User: The target is Mini-ribonuclease 3 from Clostridia: MQKEEPVFAHLSKEEVDLLSPLVWAYIGDVVYELWVRLNVVSSQQSQVGKLHQESVKHVRAQAQASLLTDLEVFLTEEEKEIVRRGRNARPGSIPKNASVMTYRYSTAFESLIGYLFLTEQYYRLNEILDLADKILFAKS
The starting binder is a nanobody: QVQLQESGGGLVQPGGSLRLSCAASGSTKIIVNMGWYRQPPGKQREWVATIDMLGIPTYADSVKGRFAISRDNAKNTVYLQMNDLKPEDTAVYYCNALKFFNRSWGQGTQVTVSS

A model of the two together, with the target as the first chain:
Amino acid sequence: MQKEEPVFAHLSKEEVDLLSPLVWAYIGDVVYELWVRLNVVSSQQSQVGKLHQESVKHVRAQAQASLLTDLEVFLTEEEKEIVRRGRNARPGSIPKNASVMTYRYSTAFESLIGYLFLTEQYYRLNEILDLADKILFAKS
Amino acid sequence: QVQLQESGGGLVQPGGSLRLSCAASGSTKIIVNMGWYRQPPGKQREWVATIDMLGIPTYADSVKGRFAISRDNAKNTVYLQMNDLKPEDTAVYYCNALKFFNRSWGQGTQVTVSS
């Protein structure tokens, strides 16, 4: 049995490193949303996204910003650099109802998620998401 | 990080039955599917059966009708009931789980079908 091939297009680490941090965040947004939605499905919510869907992104950005602050102690030096670049990335526009700091930190979190996914660090991606879940549970 | 532990392997005569178990521990949230693969002597590992997060099973043609996969969500355990065993079912059987995009494997349990 050969190693498992990814379903998605393969980019080398070097190719991923050349992408804008905003591209990492673009991918990370979807990857994190999939994780959130799989949590809903596993809790026997058969009609995914039916309730409160329009408000979820704002609340999610605030939660992501708070999570990043708590996660930083667990990150490798490379991951901290990814976060720093995501936090400092210059967006074309900022969502109308988001604070600049919430947006920057949310983008940094999504950049980390996207980078781990694009470089196929799936084990580490799970570690970060499991930590995020524990942090969110402790705060609720 | 999912840890998987198989059990229930052994020696059985042709036509006999065995039930394999795979207990998942650790961070078991968002397991998309769990399943069984086997590696016959001198051959590549091959897929046997999968059960998804909704409990829907799928099977390789070679075992369809003889094997049944099931899960106990309360125990985070997946079972493989193997009936009408044949010598060609002899293999090391590996449990696996797909957590989000990461697939984890157990260490395997030996099943030997011979008289």
Where do they meet?

Model: On a mostly helical surface. The binder's CDR3 covers a hydrophobic patch around target Leu34, Trp35 and Phe117, while CDR1 lies near target Asn39, Asp130 and Asp133. Numbering is sequential along each chain, not an antibody scheme. All structures and binding outcomes here are computed, not measured.

User: What happens to the binder with serine in place of Lys29 and leucine in place of Asn102?

Model: Predicted affinity falls. Lys29 gives up a salt bridge to target Asp133 and a hydrogen bond to Asn39, and serine only grazes Asp130. Leu102 keeps asparagine's contacts with target Tyr122 and Tyr123, so losing lysine is the likelier cause. The starting design remains the incumbent, the best so far, on which each mutant is built.

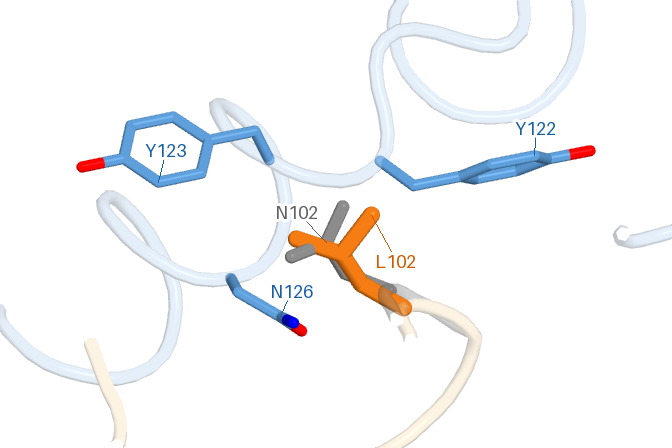
Leucine replacing Asn102 near Tyr122 and Tyr123, with old side chains gray, new ones orange and target residues blue. Each close-up shows one of several predicted models, with close polar atoms joined by dashes; a bond that most other predictions lack is treated as absent in the text.

User: Glycine in place of Ile30 and arginine in place of Lys99?

Model: Predicted affinity decreases sharply, and no reliable complex emerges. Glycine has no side chain to replace isoleucine's packing against target Leu38 and Asn39. Arginine keeps the charge that pairs with target Asp130 but changes its geometry. Either could matter.

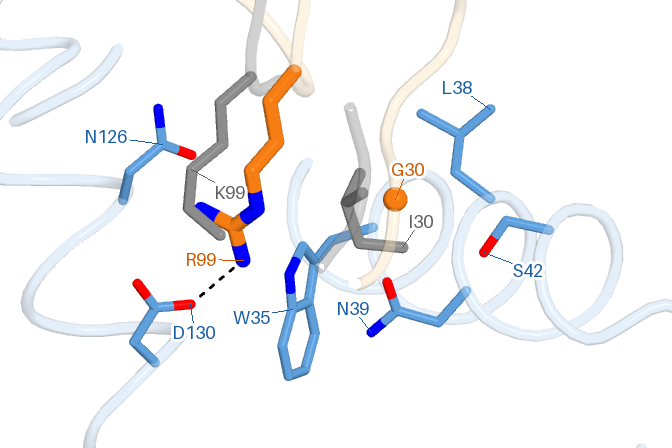
Glycine replacing Ile30 and arginine replacing Lys99, with target Leu38, Asn39 and Asp130.

User: Alanine in place of Ser27 and asparagine in place of Val32?

Model: The pair is predicted to be deleterious. Alanine loses serine's hydrogen bond to target Asp130 and offers little in return, a plausible cause. Position 32 only brushes target Leu38 either way.

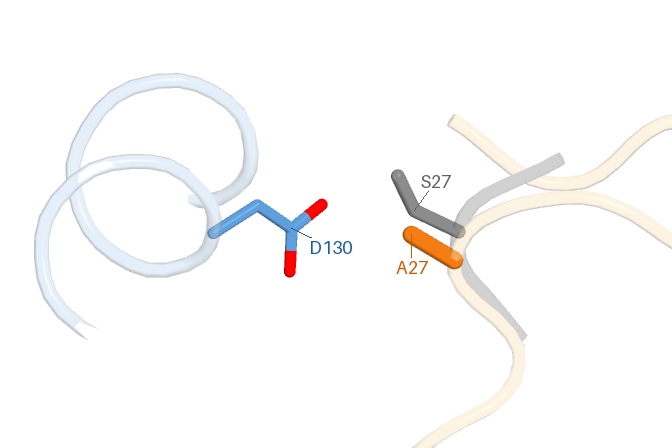
Alanine replacing Ser27 beside target Asp130.

User: Tyrosine in place of Lys29 and glutamate in place of Phe100?

Model: Predicted affinity falls steeply, leaving the binder's placement uncertain. Phe100 nestles among target Val31, Leu34, Trp35, Leu38, Leu125 and Leu129, where burying a charge should be costly. Tyrosine also cannot form the salt bridge to target Asp133.

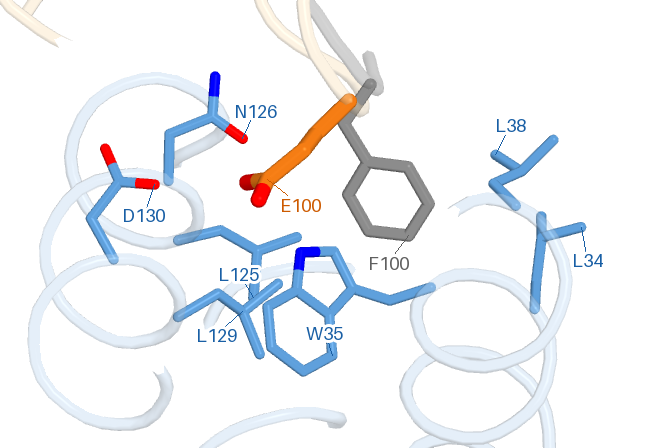
Glutamate replacing Phe100, overlaid on the incumbent's pose, among target Leu34, Trp35 and Leu129.

User: Glutamate in place of Ile30 and tyrosine in place of Phe101?

Model: This mutant is predicted to be strongly deleterious, with no dependable pose. Both edits add polarity to nonpolar contacts: a charge by target Leu38, and a hydroxyl on the ring that meets target Leu34, Phe117 and Tyr122.

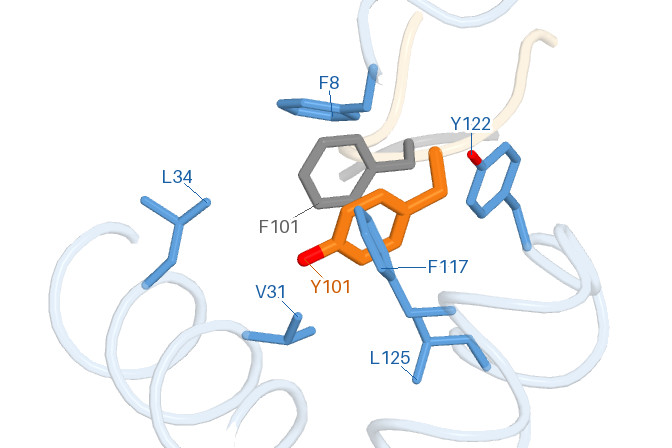
Tyrosine replacing Phe101, overlaid on the incumbent's pose, near target Leu34, Phe117 and Tyr122.

User: Glycine in place of Met53 and phenylalanine in place of Asn102?

Model: Predicted affinity decreases greatly, and the complex is poorly defined. Glycine removes the CDR2 side chain resting on target Val41 and Ser42, while phenylalanine might crowd target Tyr122 and Tyr123.

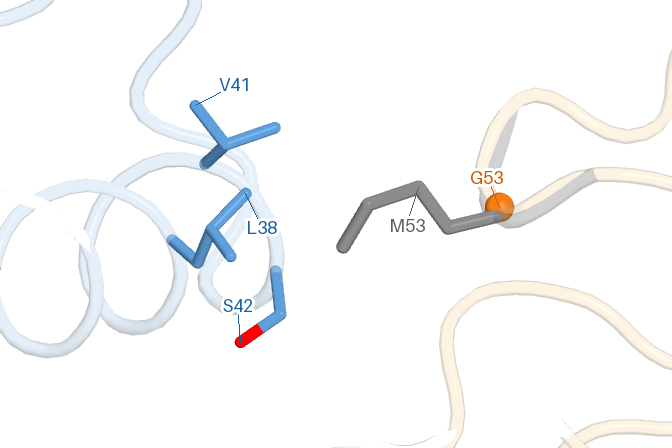
Glycine replacing Met53, overlaid on the incumbent's pose, near target Val41 and Ser42.

User: Tyrosine in place of Phe101 and phenylalanine in place of Arg103?

Model: Predicted affinity falls far, without a trustworthy pose. Arg103 lies against target Glu4, an unpromising neighbor for phenylalanine. Tyr101 recurs here, suggesting its hydroxyl fits poorly, though it has not appeared alone.

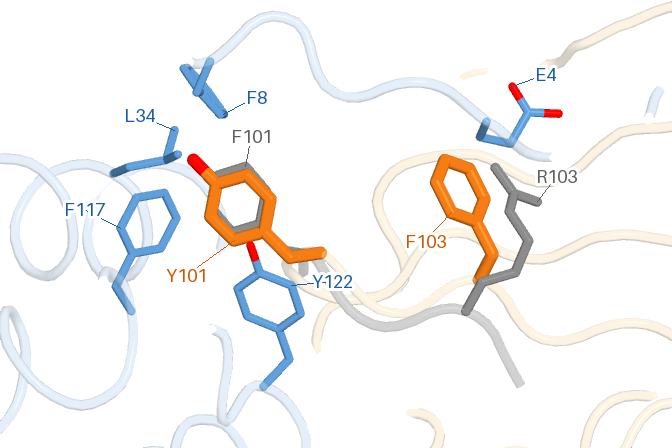
Tyrosine replacing Phe101 and phenylalanine replacing Arg103, with target Glu4, Phe117 and Tyr122.

User: Tyrosine in place of Ile30 and leucine in place of Phe100?

Model: Together they are predicted to be highly deleterious, and docking is uncertain. Leucine stays hydrophobic but may underfill the pocket by target Trp35, while tyrosine may be too bulky beside target Asn39.

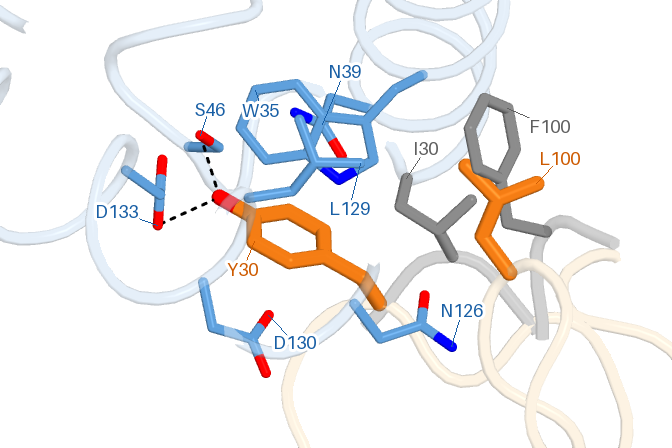
Leucine replacing Phe100 and tyrosine replacing Ile30, with target Trp35, Asn39 and Leu129.

User: Tyrosine in place of Ser27 and valine in place of Ile30?

Model: Predicted affinity rises, making this the incumbent. Tyr27 trades serine's hydrogen bond to target Asp130 for one to Asp133, and lies along Asp130, Asp133 and Lys134. Val30 keeps target Leu38 and Asn39 and adds Trp35. The broader packing apparently outweighs binder Lys29 losing its hydrogen bond to Asn39.

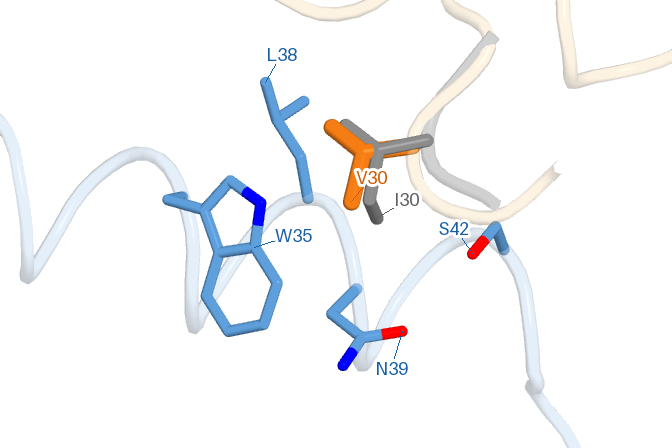
Valine replacing Ile30 beside target Trp35, Leu38 and Asn39.

User: Leucine in place of Phe101 and asparagine in place of Arg103?

Model: Predicted affinity decreases markedly. Leu101 retains target Phe117 and Tyr122 but swaps Leu34 for Phe8, while position 103 hardly reaches target Glu4 either way. Binder Phe100 loses target Leu125, and a backbone hydrogen bond to target Asn126 passes from Lys99 to Phe100, suggesting that CDR3 sits differently.

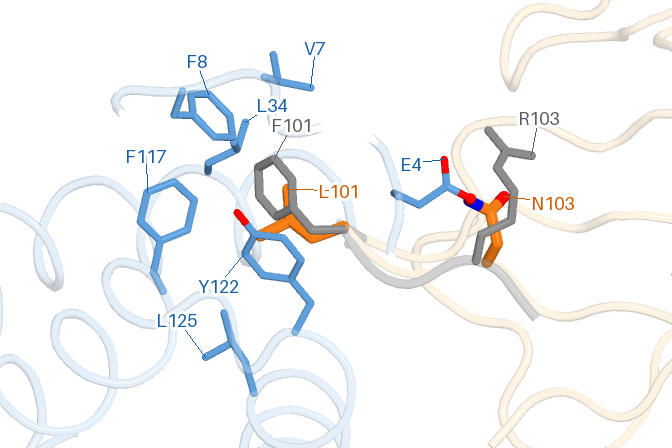
Leucine replacing Phe101 and asparagine replacing Arg103, with target Glu4, Phe8, Leu34 and Phe117.

User: Tryptophan in place of Val30 and serine in place of Phe101?

Model: Predicted affinity falls heavily, and no pose is convincing. Tryptophan may overfill valine's space by target Trp35 and Leu38, and serine would leave the surface at target Phe117 largely uncovered.

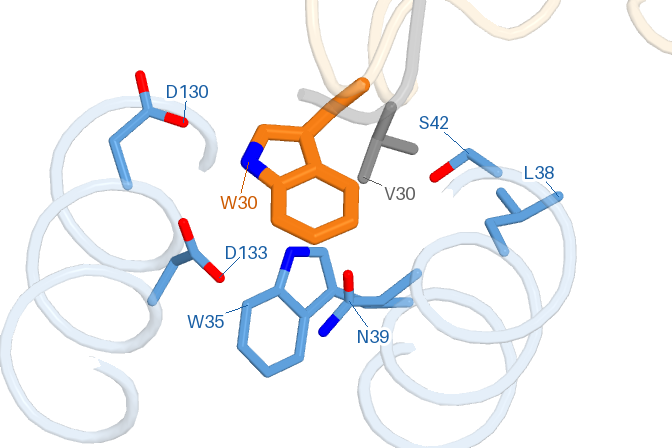
Tryptophan replacing Val30 near target Trp35, Leu38 and Asn39.

User: Serine in place of Tyr27 and arginine in place of Lys29?

Model: This is predicted to be neutral, so the incumbent stays. Serine gives up tyrosine's packing but regains the hydrogen bond to target Asp130. Arg29 preserves the salt bridge to target Asp133, hydrogen-bonds to Asn39 and reaches Phe137. Gains and losses may cancel.

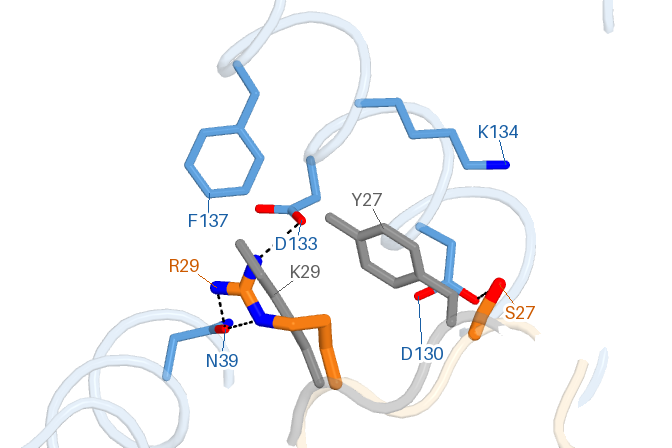
Arginine replacing Lys29 and serine replacing Tyr27, with target Asn39, Asp130, Asp133 and Phe137.

User: Threonine in place of Lys29 and asparagine in place of Arg103?

Model: The combination is predicted to be severely deleterious, with an unresolved pose. Threonine cannot supply a charge to target Asp133. Arg103 has little contact to lose, but removing both positive charges may weaken attraction to this acidic surface.

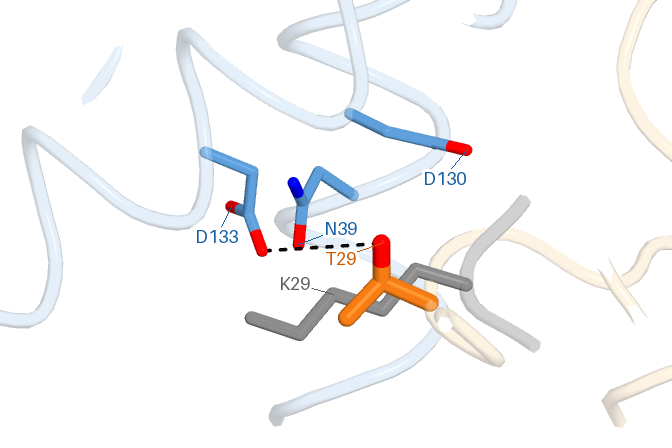
Threonine replacing Lys29 near target Asn39 and Asp133.

User: Leucine in place of Val30 and aspartate in place of Val32?

Model: Predicted affinity decreases substantially. Leu30 keeps target Leu38 and Asn39 but loses Trp35, and Asp32 loses valine's faint touch on Leu38. Binder Met53 leaves target Ser42, while Phe100 gains a backbone hydrogen bond to target Asn126. These modest shifts do not fully explain the drop.

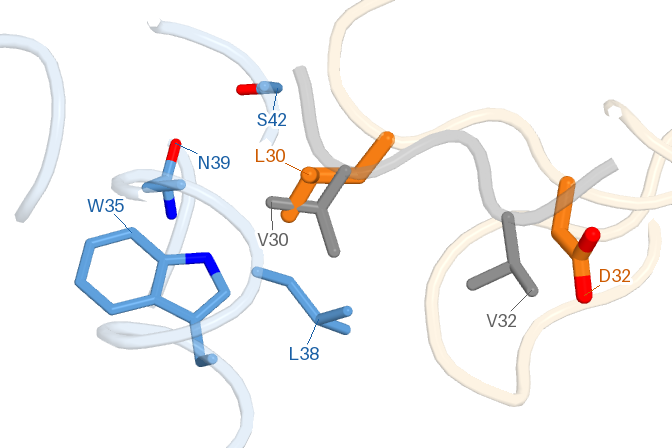
Leucine replacing Val30 and aspartate replacing Val32, with target Trp35, Leu38 and Asn39.

User: Glutamate in place of Tyr27 and glutamate in place of Thr50?

Model: Predicted affinity increases, and this becomes the incumbent. Glu27 gives up tyrosine's contacts with target Asp133 but forms a salt bridge with Lys134. Glu50 pairs with target Lys3, where threonine had no stable contact. The new bridges seem to outweigh Glu27's closeness to the like-charged target Asp130, though their shares are unknown.

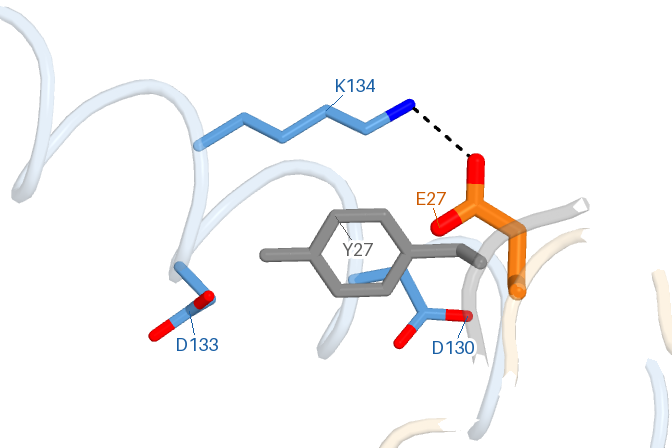
Glutamate replacing Tyr27 near target Asp130, Asp133 and Lys134.

User: Serine in place of Glu27 and tryptophan in place of Phe101?

Model: Predicted affinity falls dramatically, and the pose becomes unreliable. Serine forfeits the bridge to target Lys134, but earlier designs dock with Ser27. Suspicion therefore rests on tryptophan, perhaps too large among target Phe8, Leu34, Phe117 and Tyr122.

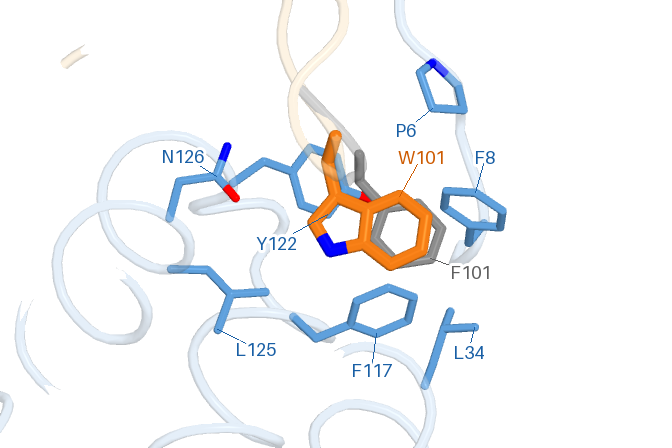
Tryptophan replacing Phe101 among target Phe8, Leu34, Phe117 and Tyr122.

User: Phenylalanine in place of Leu54 and valine in place of Phe100?

Model: These edits are predicted to be very deleterious, yielding no credible complex. Leu54 has no lasting target contact, so the likelier problem is valine being too short to fill Phe100's pocket.

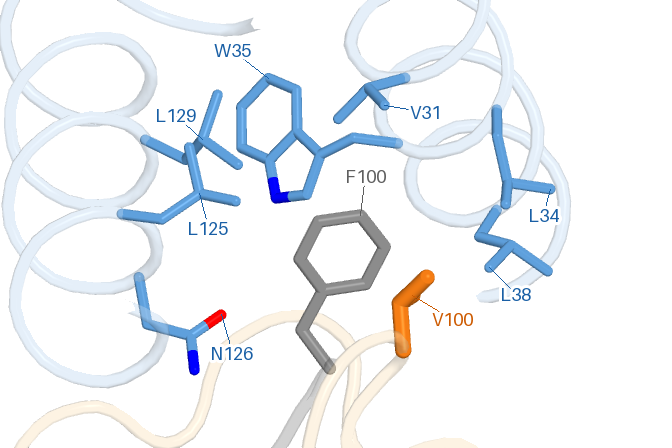
Valine replacing Phe100 among target Val31, Leu34, Trp35 and Leu129.

User: Which design comes out best?

Model: The incumbent, carrying glutamate in place of Ser27, valine in place of Ile30 and glutamate in place of Thr50. Its predicted affinity is far above the start's, with a confidently modelled interface: QVQLQESGGGLVQPGGSLRLSCAASGETKVIVNMGWYRQPPGKQREWVAEIDMLGIPTYADSVKGRFAISRDNAKNTVYLQMNDLKPEDTAVYYCNALKFFNRSWGQGTQVTVSS

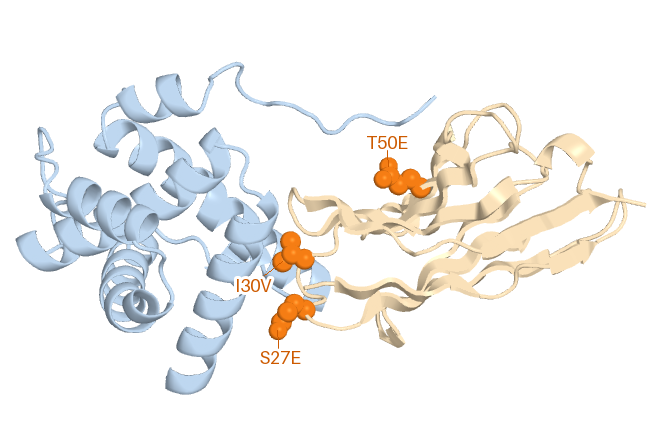
The final complex, with the target pale blue, the binder pale orange and side chains differing from the start as orange spheres.

User: What does this target want from a binder?

Model: The predictions favor phenylalanines at binder positions 100 and 101, covering the target's hydrophobic patch, and compact valine at 30 against target Trp35 and Leu38. Around them, they favor complementary charges: lysine or arginine at 29 for target Asp133, Lys99 for Asp130, Glu27 for Lys134 and Glu50 for Lys3. They disfavor resizing or adding polarity to either phenylalanine, removing the charge at 29, and glycine, glutamate or large rings at 30. Because every edit comes paired with another, these individual preferences remain inferences.